The binder covered a patch of helices and loops where charged side chains mix with exposed aliphatic and aromatic ones. That surface belongs to a DUF2087 domain-containing protein from an unclassified Butyrivibrio, and the 68-residue minibinder lay against it with two helices. All the complexes were modeled, so every binding outcome here is a prediction rather than a measurement.

Target: MYSLHPEIFNTKILDIIQEESDESALQKKRDNQYRQKVLDAFFEYGRLKSIPTQKKKERIILEEIAKAFEMGRIYPEREVNLIIADFHDDFCTLRRDLIGERIMARDASGYWLIPPVQK

Starting binder: SMSEREIIIAILQRMLAYSIKQLAETRQKMKETRESGGDLDIAYAYLYEAQAIRRKIKIIEDLIKKLQ

Predicted starting complex, target first:
Amino acid sequence: MYSLHPEIFNTKILDIIQEESDESALQKKRDNQYRQKVLDAFFEYGRLKSIPTQKKKERIILEEIAKAFEMGRIYPEREVNLIIADFHDDFCTLRRDLIGERIMARDASGYWLIPPVQK
Amino acid sequence: SMSEREIIIAILQRMLAYSIKQLAETRQKMKETRESGGDLDIAYAYLYEAQAIRRKIKIIEDLIKKLQ
């Protein structure tokens, strides 16, 4: 008496794996669409119109600003201020929030990007 | 033929396009100065120029809106 053939069982497992991959891809697409929607709403000519009050939206803005910095470089505060001021006049708030969201770090030597956690 | 208002709007739209290009060029110079290890005073001068161009863009946009 047979319950299952190995070939049928393997096909079912592959179908399940493919469904999970498809759902992950759709979620990533929705996340990217939301991100772009926030960027379009808050940026004009590469400048931030206002700092979002919602934490999720602000994090997206901060991540976009962070792209202006090079990974592995230590910046003096004056240069950090210059880079951020190109995005918005309240560079002090944005600089503080970059540290608080752990996108950047600082010490007596200066400021640097925190490497992203893989995955 | 174009009305006086339409001629003014066309001139303003041309000024706007030029100013947007000028802004992009100024921001690129600021970036190149920073990345080459150049004088931050020079990079700040480009920042202030970019801010002036942004104010000009806003004025031009507001004028176009009023004439429409």
């Amino acid at each position: 008496m047979y319950s299952l053939h190995p070939e049928i069982f393997n096909t079912k497992i592959l179908d399940i794996i493919q469904e999970e991959s498809d759902e992950s891809a759709l979620q990533k697409k929705r996340d990217n669409q939301y991100r772009q929607k926030v960027l379009d709403a808050f940026f004009e000519y590469g400048r931030l119109k206002s700092i979002p009050t919602q934490k999720k939206k602000e994090r997206i803005i901060l991540e976009e600003i962070a792209k202006a910095f090079e990974m592995g470089r230590i910046y003096p505060e004056r240069e950090v201020n210059l880079i951020i001021a190109d995005f918005h006049d309240d560079f002090c708030t944005l600089r503080r929030d970059l540290i608080g969201e752990r996108i950047m770090a600082r010490d007596a030597s200066g400021y640097w990007l925190i490497p992203p956690v893989q995955k | 033929s174009m009305s006086e208002r339409e001629i003014i709007i066309a001139i303003l739209q041309r000024m706007l396009a030029y100013s947007i290009k000028q802004l992009a060029e100024t921001r690129q110079k600021m970036k190149e100065t920073r990345e080459s290890g150049g004088d931050l005073d020079i990079a700040y001068a480009y920042l202030y120029e970019a801010q002036a161009i942004r104010r000009k863009i806003k004025i031009i946009e507001d004028l176009i809106k009023k004439l429409q």

Mutated residues always belong to the binder, and the residues they touch belong to the target.

Round 1 tried M30H and R34L in helix 1 and L40Y in helix 2. M30 had rested against L82 and D86, R34 had paired with E79 near like-charged R73, and L40 had touched R78 and E79. The variant ranked about the same, so the start remained the running best. H30 and Y40 made hydrogen bonds, but the salt bridge disappeared, as did binder Y44's backbone bonds. Gains and losses may have cancelled.

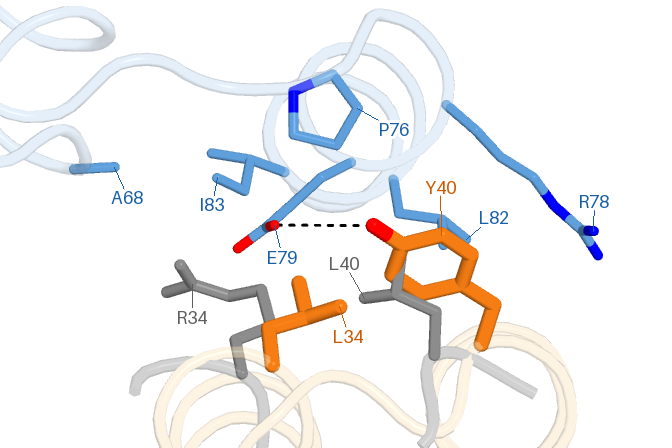
R34L and L40Y near target R78, E79, L82 and I83, with old side chains gray, new ones orange and target residues blue. Throughout, dashed lines are the polar contacts of just the one model drawn; the description keeps to bonds found in a majority of the models.

Round 2 made L47K and R54V in helix 2. Binder L47 had covered L82, A85 and D86, while R54 formed a salt bridge with D86. This ranked far worse, with no reliable placement of the binder. Putting charge against a partly greasy patch and removing the bridge were both plausible costs.

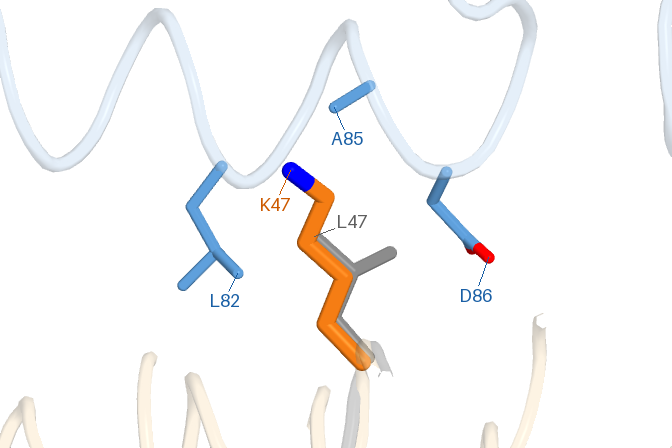
L47K overlaid on the earlier pose, beside target L82, A85 and D86.

Round 3 combined L16K, R34I, E35N and Y44M. L16 had no steady partner, R34 lay over E79, L82 and I83, E35 sat near like-charged E70, and Y44 contacted R78 and L82. The variant outperformed the start in silico and became the running best. I34 kept the packing, N35 hydrogen-bonded to Y75, and both backbones bonded to R73. K16 reached Y45, and M44 still touched L82. Relieving two charge repulsions probably helped, though no mutation was isolated.

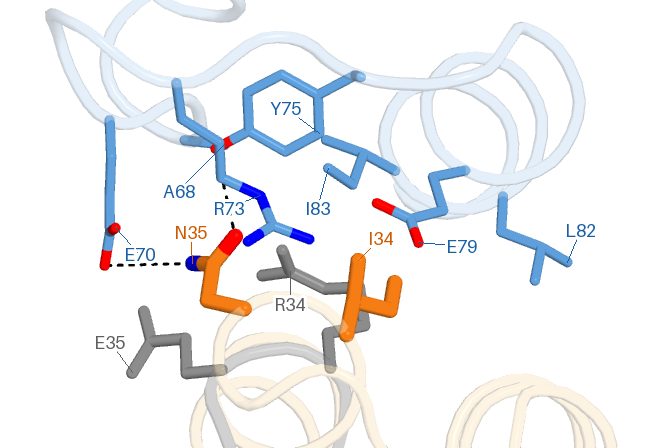
R34I and E35N among target E70, R73, Y75, E79, L82 and I83.

Round 4 tested L23Q and L40I, replacing helix 1's leucine against Y45 and helix 2's against R78 and E79. It ranked far worse and could not be docked with confidence. Glutamine may have been too polar for the tyrosine ring, or isoleucine's early branch awkward in the helix.

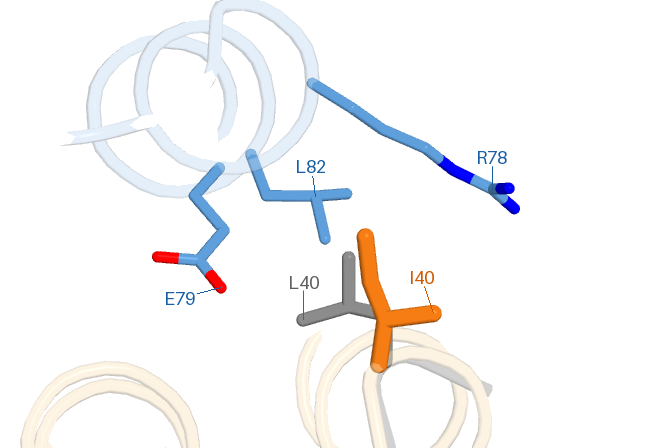
L40I beside target R78, E79 and L82.

In round 5 came R27S, K31Q, N35L and R54K. Both arginines had formed salt bridges with D86, K31 had touched A68, and N35 had bonded to Y75. The design underperformed badly in silico, and its position was uncertain. Serine likely could not reach D86, and leucine's side chain cannot hydrogen-bond.

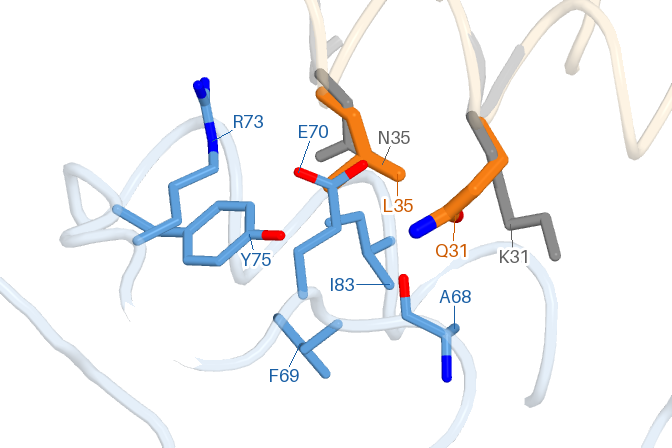
N35L and K31Q overlaid on the earlier pose, near target A68, E70, R73 and Y75.

Round 6 introduced K16Y, N35M and L40P, at residues that had bonded to Y45, bonded to Y75 and touched R78 and E79, respectively. It ranked far worse. Y16 and M35 traded side-chain hydrogen bonds for packing, and P40 kept only R78. Those lost bonds, or proline straining helix 2, could explain the drop.

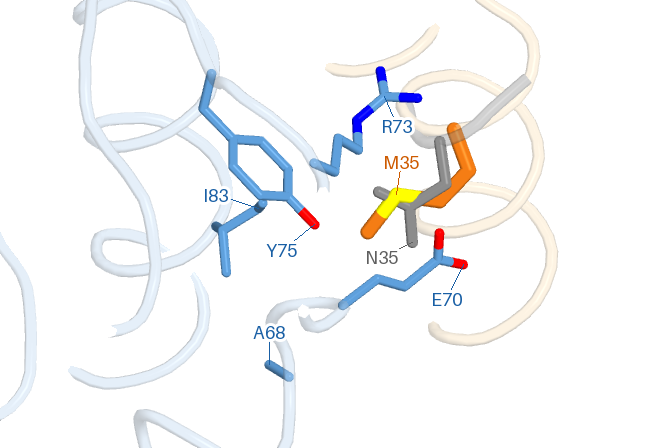
N35M beside target E70, R73 and Y75.

Round 7 made R27Q, I34Y, N35E and Q51I. R27 had paired with D86, I34 had covered E79, L82 and I83, N35 had adjoined E70, and Q51 had touched R47. The result ranked far worse, without a trustworthy binding mode. Likely liabilities included the missing positive charge, a bulky ring at 34 and an acid returning beside E70.

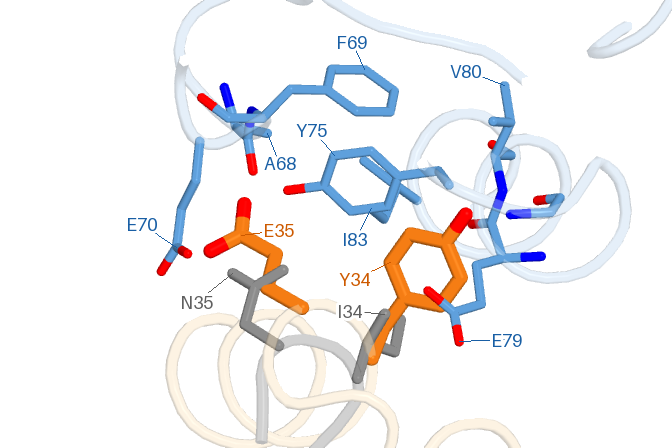
I34Y and N35E overlaid on the earlier pose, near target E70, Y75, E79 and I83.

Round 8 paired M30H with I57L. M30 had lain against L82 and D86, and I57, in helix 2, against Y45. The pair ranked better and was carried forward. H30 preserved the packing and added a hydrogen bond to L82's backbone, L57 stayed on Y45, and binder K58 gained a salt bridge with E44. Histidine's extra bond may have helped, although it brought no net gain in round 1's combination.

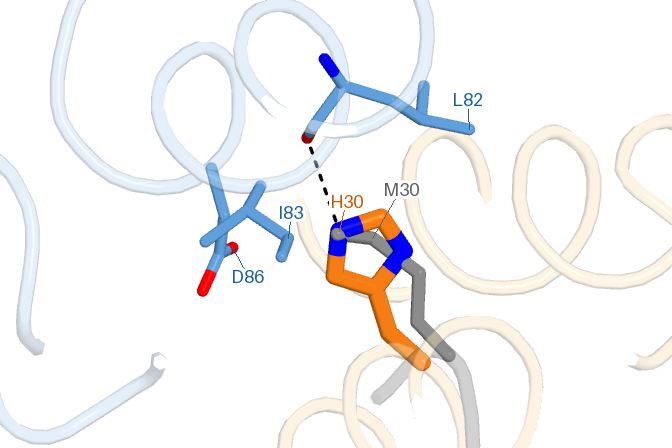
M30H beside target L82, I83 and D86.

Round 9 tried Q51N, E61D and D62E along helix 2. Q51 had touched R47, E61 had bonded to Y45 near like-charged E44, and D62 had no regular contact. Outperforming the running best in silico, this variant replaced it. N51 only grazed R47, D61 kept the same partners, and E62 remained free. The contacts did not explain the gain.

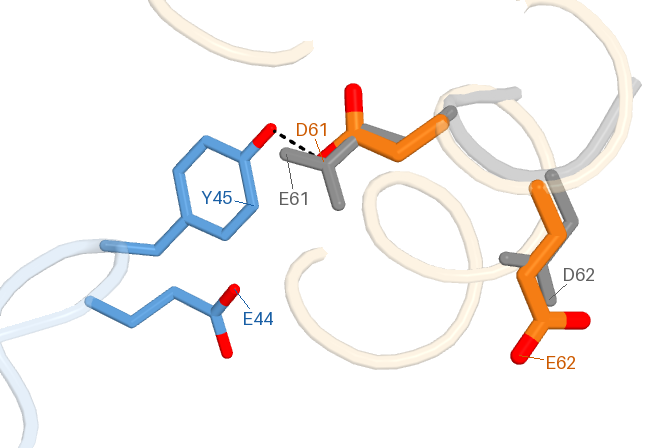
E61D and D62E near target E44 and Y45.

Round 10 brought H30N, I34M, G37K and L57G. H30 had engaged L82 and D86, I34 had covered E79, L82 and I83, loop residue G37 had brushed R73, and L57 had leaned on Y45. It ranked far worse. N30 and K37 found no steady partners, M34 lost E79, and G57 offered Y45 only a backbone bond. Lost packing and a helix-weakening glycine were probable causes.

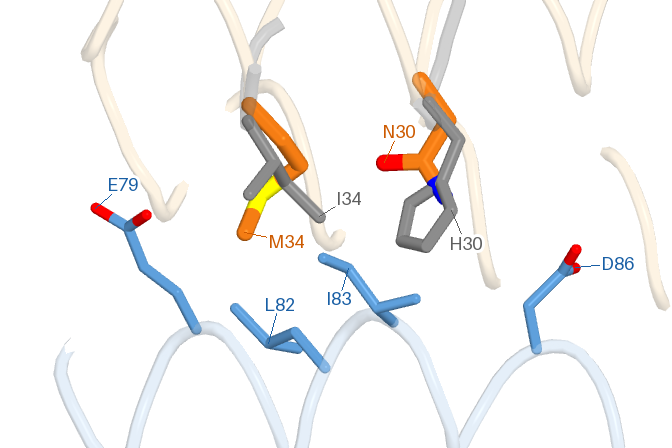
I34M and H30N near target E79, L82, I83 and D86.

For round 11, R27H, I34M and R54D replaced both arginines on D86 and the isoleucine over L82 and I83. The variant ranked far worse, and no convincing complex emerged. Histidine is mostly neutral and aspartate negative, so D86 presumably lost both charge partners.

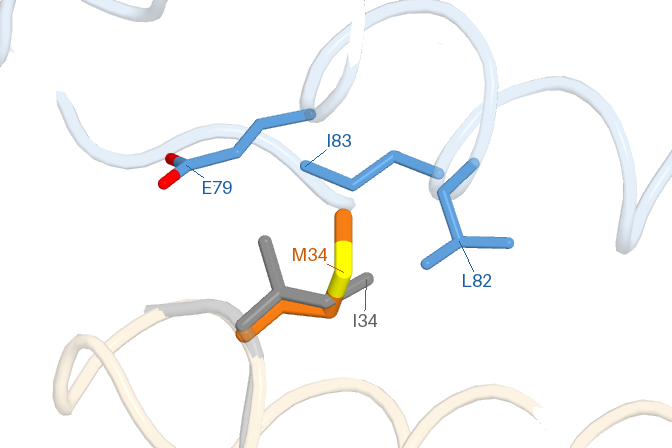
I34M overlaid on the earlier pose, beside target E79, L82 and I83.

Round 12 used R27K, N51D and R54M. Both arginines had bridged to D86 and bonded to the target's backbone, while N51 had skimmed R47. It underperformed by a wide margin in silico. K27 kept its bridge and D51 gained one to R47, but M54 merely lay against Y45 and R47. The new pairing apparently could not offset losses such as R54's polar contacts.

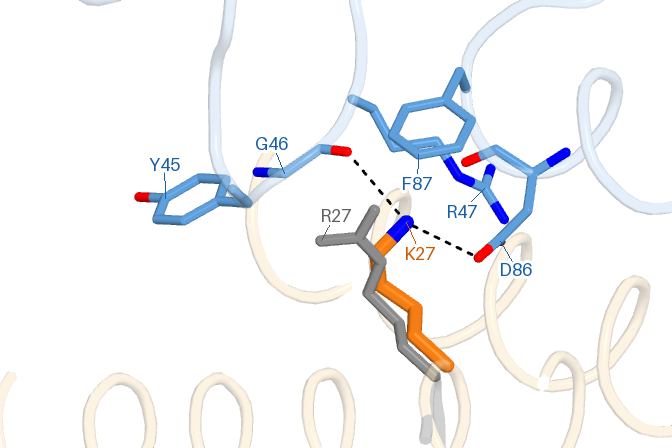
R27K near target G46, R47 and D86.

Round 13 consisted of I20K, L23I, I34V and K58M. I20 and L23 had pressed against Y45, I34 against E79, L82 and I83, and K58 had paired with E44. This ranked far worse. K20 and V34 retained their partners, but I23 and M58 hardly reached theirs. Poorer hydrophobic cover for Y45 and the lost bridge may both have mattered.

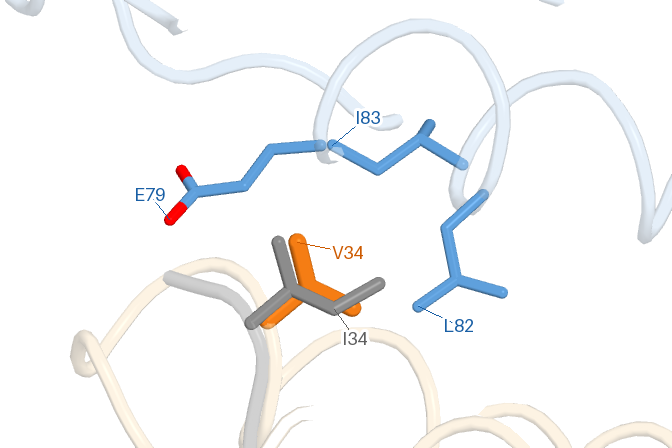
I34V beside target E79, L82 and I83.

Round 14 made N35R, L40V and L57M. N35 had bonded to Y75 and A68's backbone, L40 had spanned R78, E79 and L82, and L57 had touched Y45. The design ranked worse. R35 paired with E70 but lost those bonds and sat near positive R73, V40 lost E79, and M57 stayed on Y45. A neutral side chain seemed better suited between the target's opposite charges.

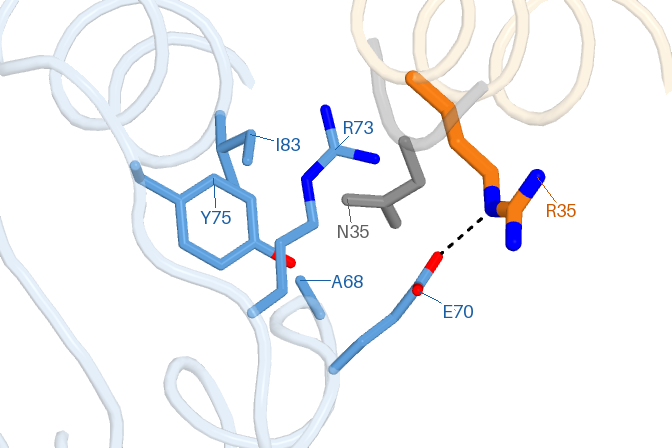
N35R among target A68, E70, R73 and Y75.

Round 15 tested H30T, N51R and K58Y, where the old residues had bonded to L82's backbone, brushed R47 and paired with E44, respectively. It underperformed in silico. T30 lost steady contact, R51 reached A85 and D89 but approached like-charged R47, and Y58 swapped the bridge for packing against E44 and Y45. The losses probably outweighed the additions.

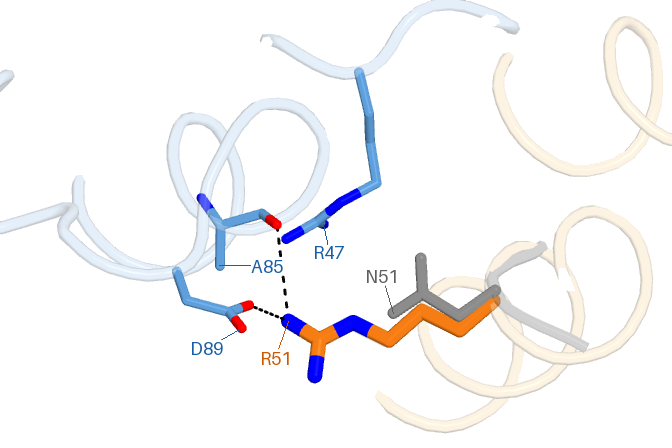
N51R near target R47, A85 and D89.

Round 16 combined K16R, N51H and R54E. K16 and N51 had only grazed Y45 and R47, respectively, whereas R54 had held D86 and Y45's backbone. The variant ranked far worse. R16 stayed marginal, H51 bonded to R47, and E54 paired with R47 while abandoning D86. Again, engaging target R47 seemed a poor substitute.

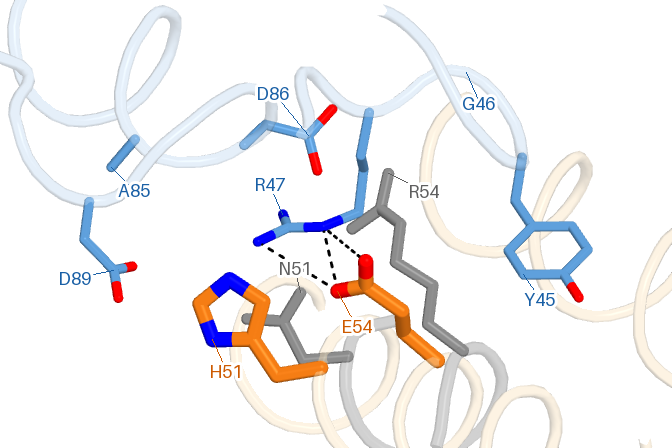
R54E and N51H near target Y45, R47 and D86.

The best design overall came from round 9 and carried L16K, M30H, R34I, E35N, Y44M, Q51N, I57L, E61D and D62E. It ranked far better than the start, with a confidently predicted interface.

Final binder: SMSEREIIIAILQRMKAYSIKQLAETRQKHKETINSGGDLDIAMAYLYEANAIRRKLKIIDELIKKLQ

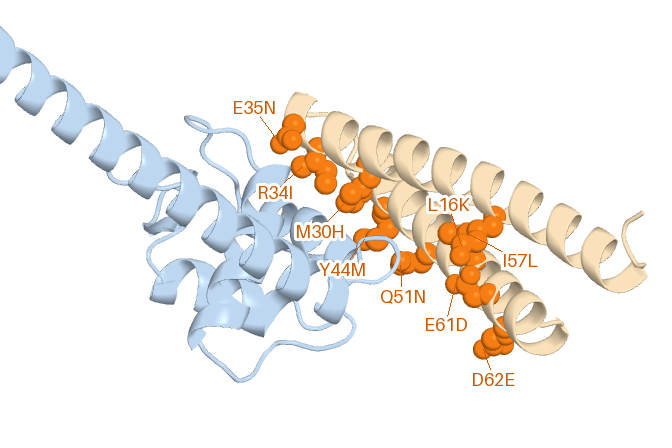
The final complex, with the target pale blue, the binder pale orange and side chains that differ from the start as orange spheres.

Because mutations always came in groups, preferences at single positions remain inferences. The predictions most consistently favored binder arginines at 27 and 54, both pairing with target D86 and bonding to the backbone around Y45 and G46. Every variant replacing either ranked far worse, even those using lysine.

They also favored hydrophobic cover for target Y45 from binder I20, L23 and L57, with D61 hydrogen-bonding to it and K58 pairing with target E44. The stretch from target R78 to D86 suited binder I34, L40, M44 and L47, plus a histidine at 30 that both packed and hydrogen-bonded. At 35, neutral asparagine fitted between target E70 and R73 while bonding to Y75.

The predictions argued against acids facing target E70, shortened side chains at 30, proline or glycine at helical contacts, and giving up established contacts just to gain a salt bridge elsewhere.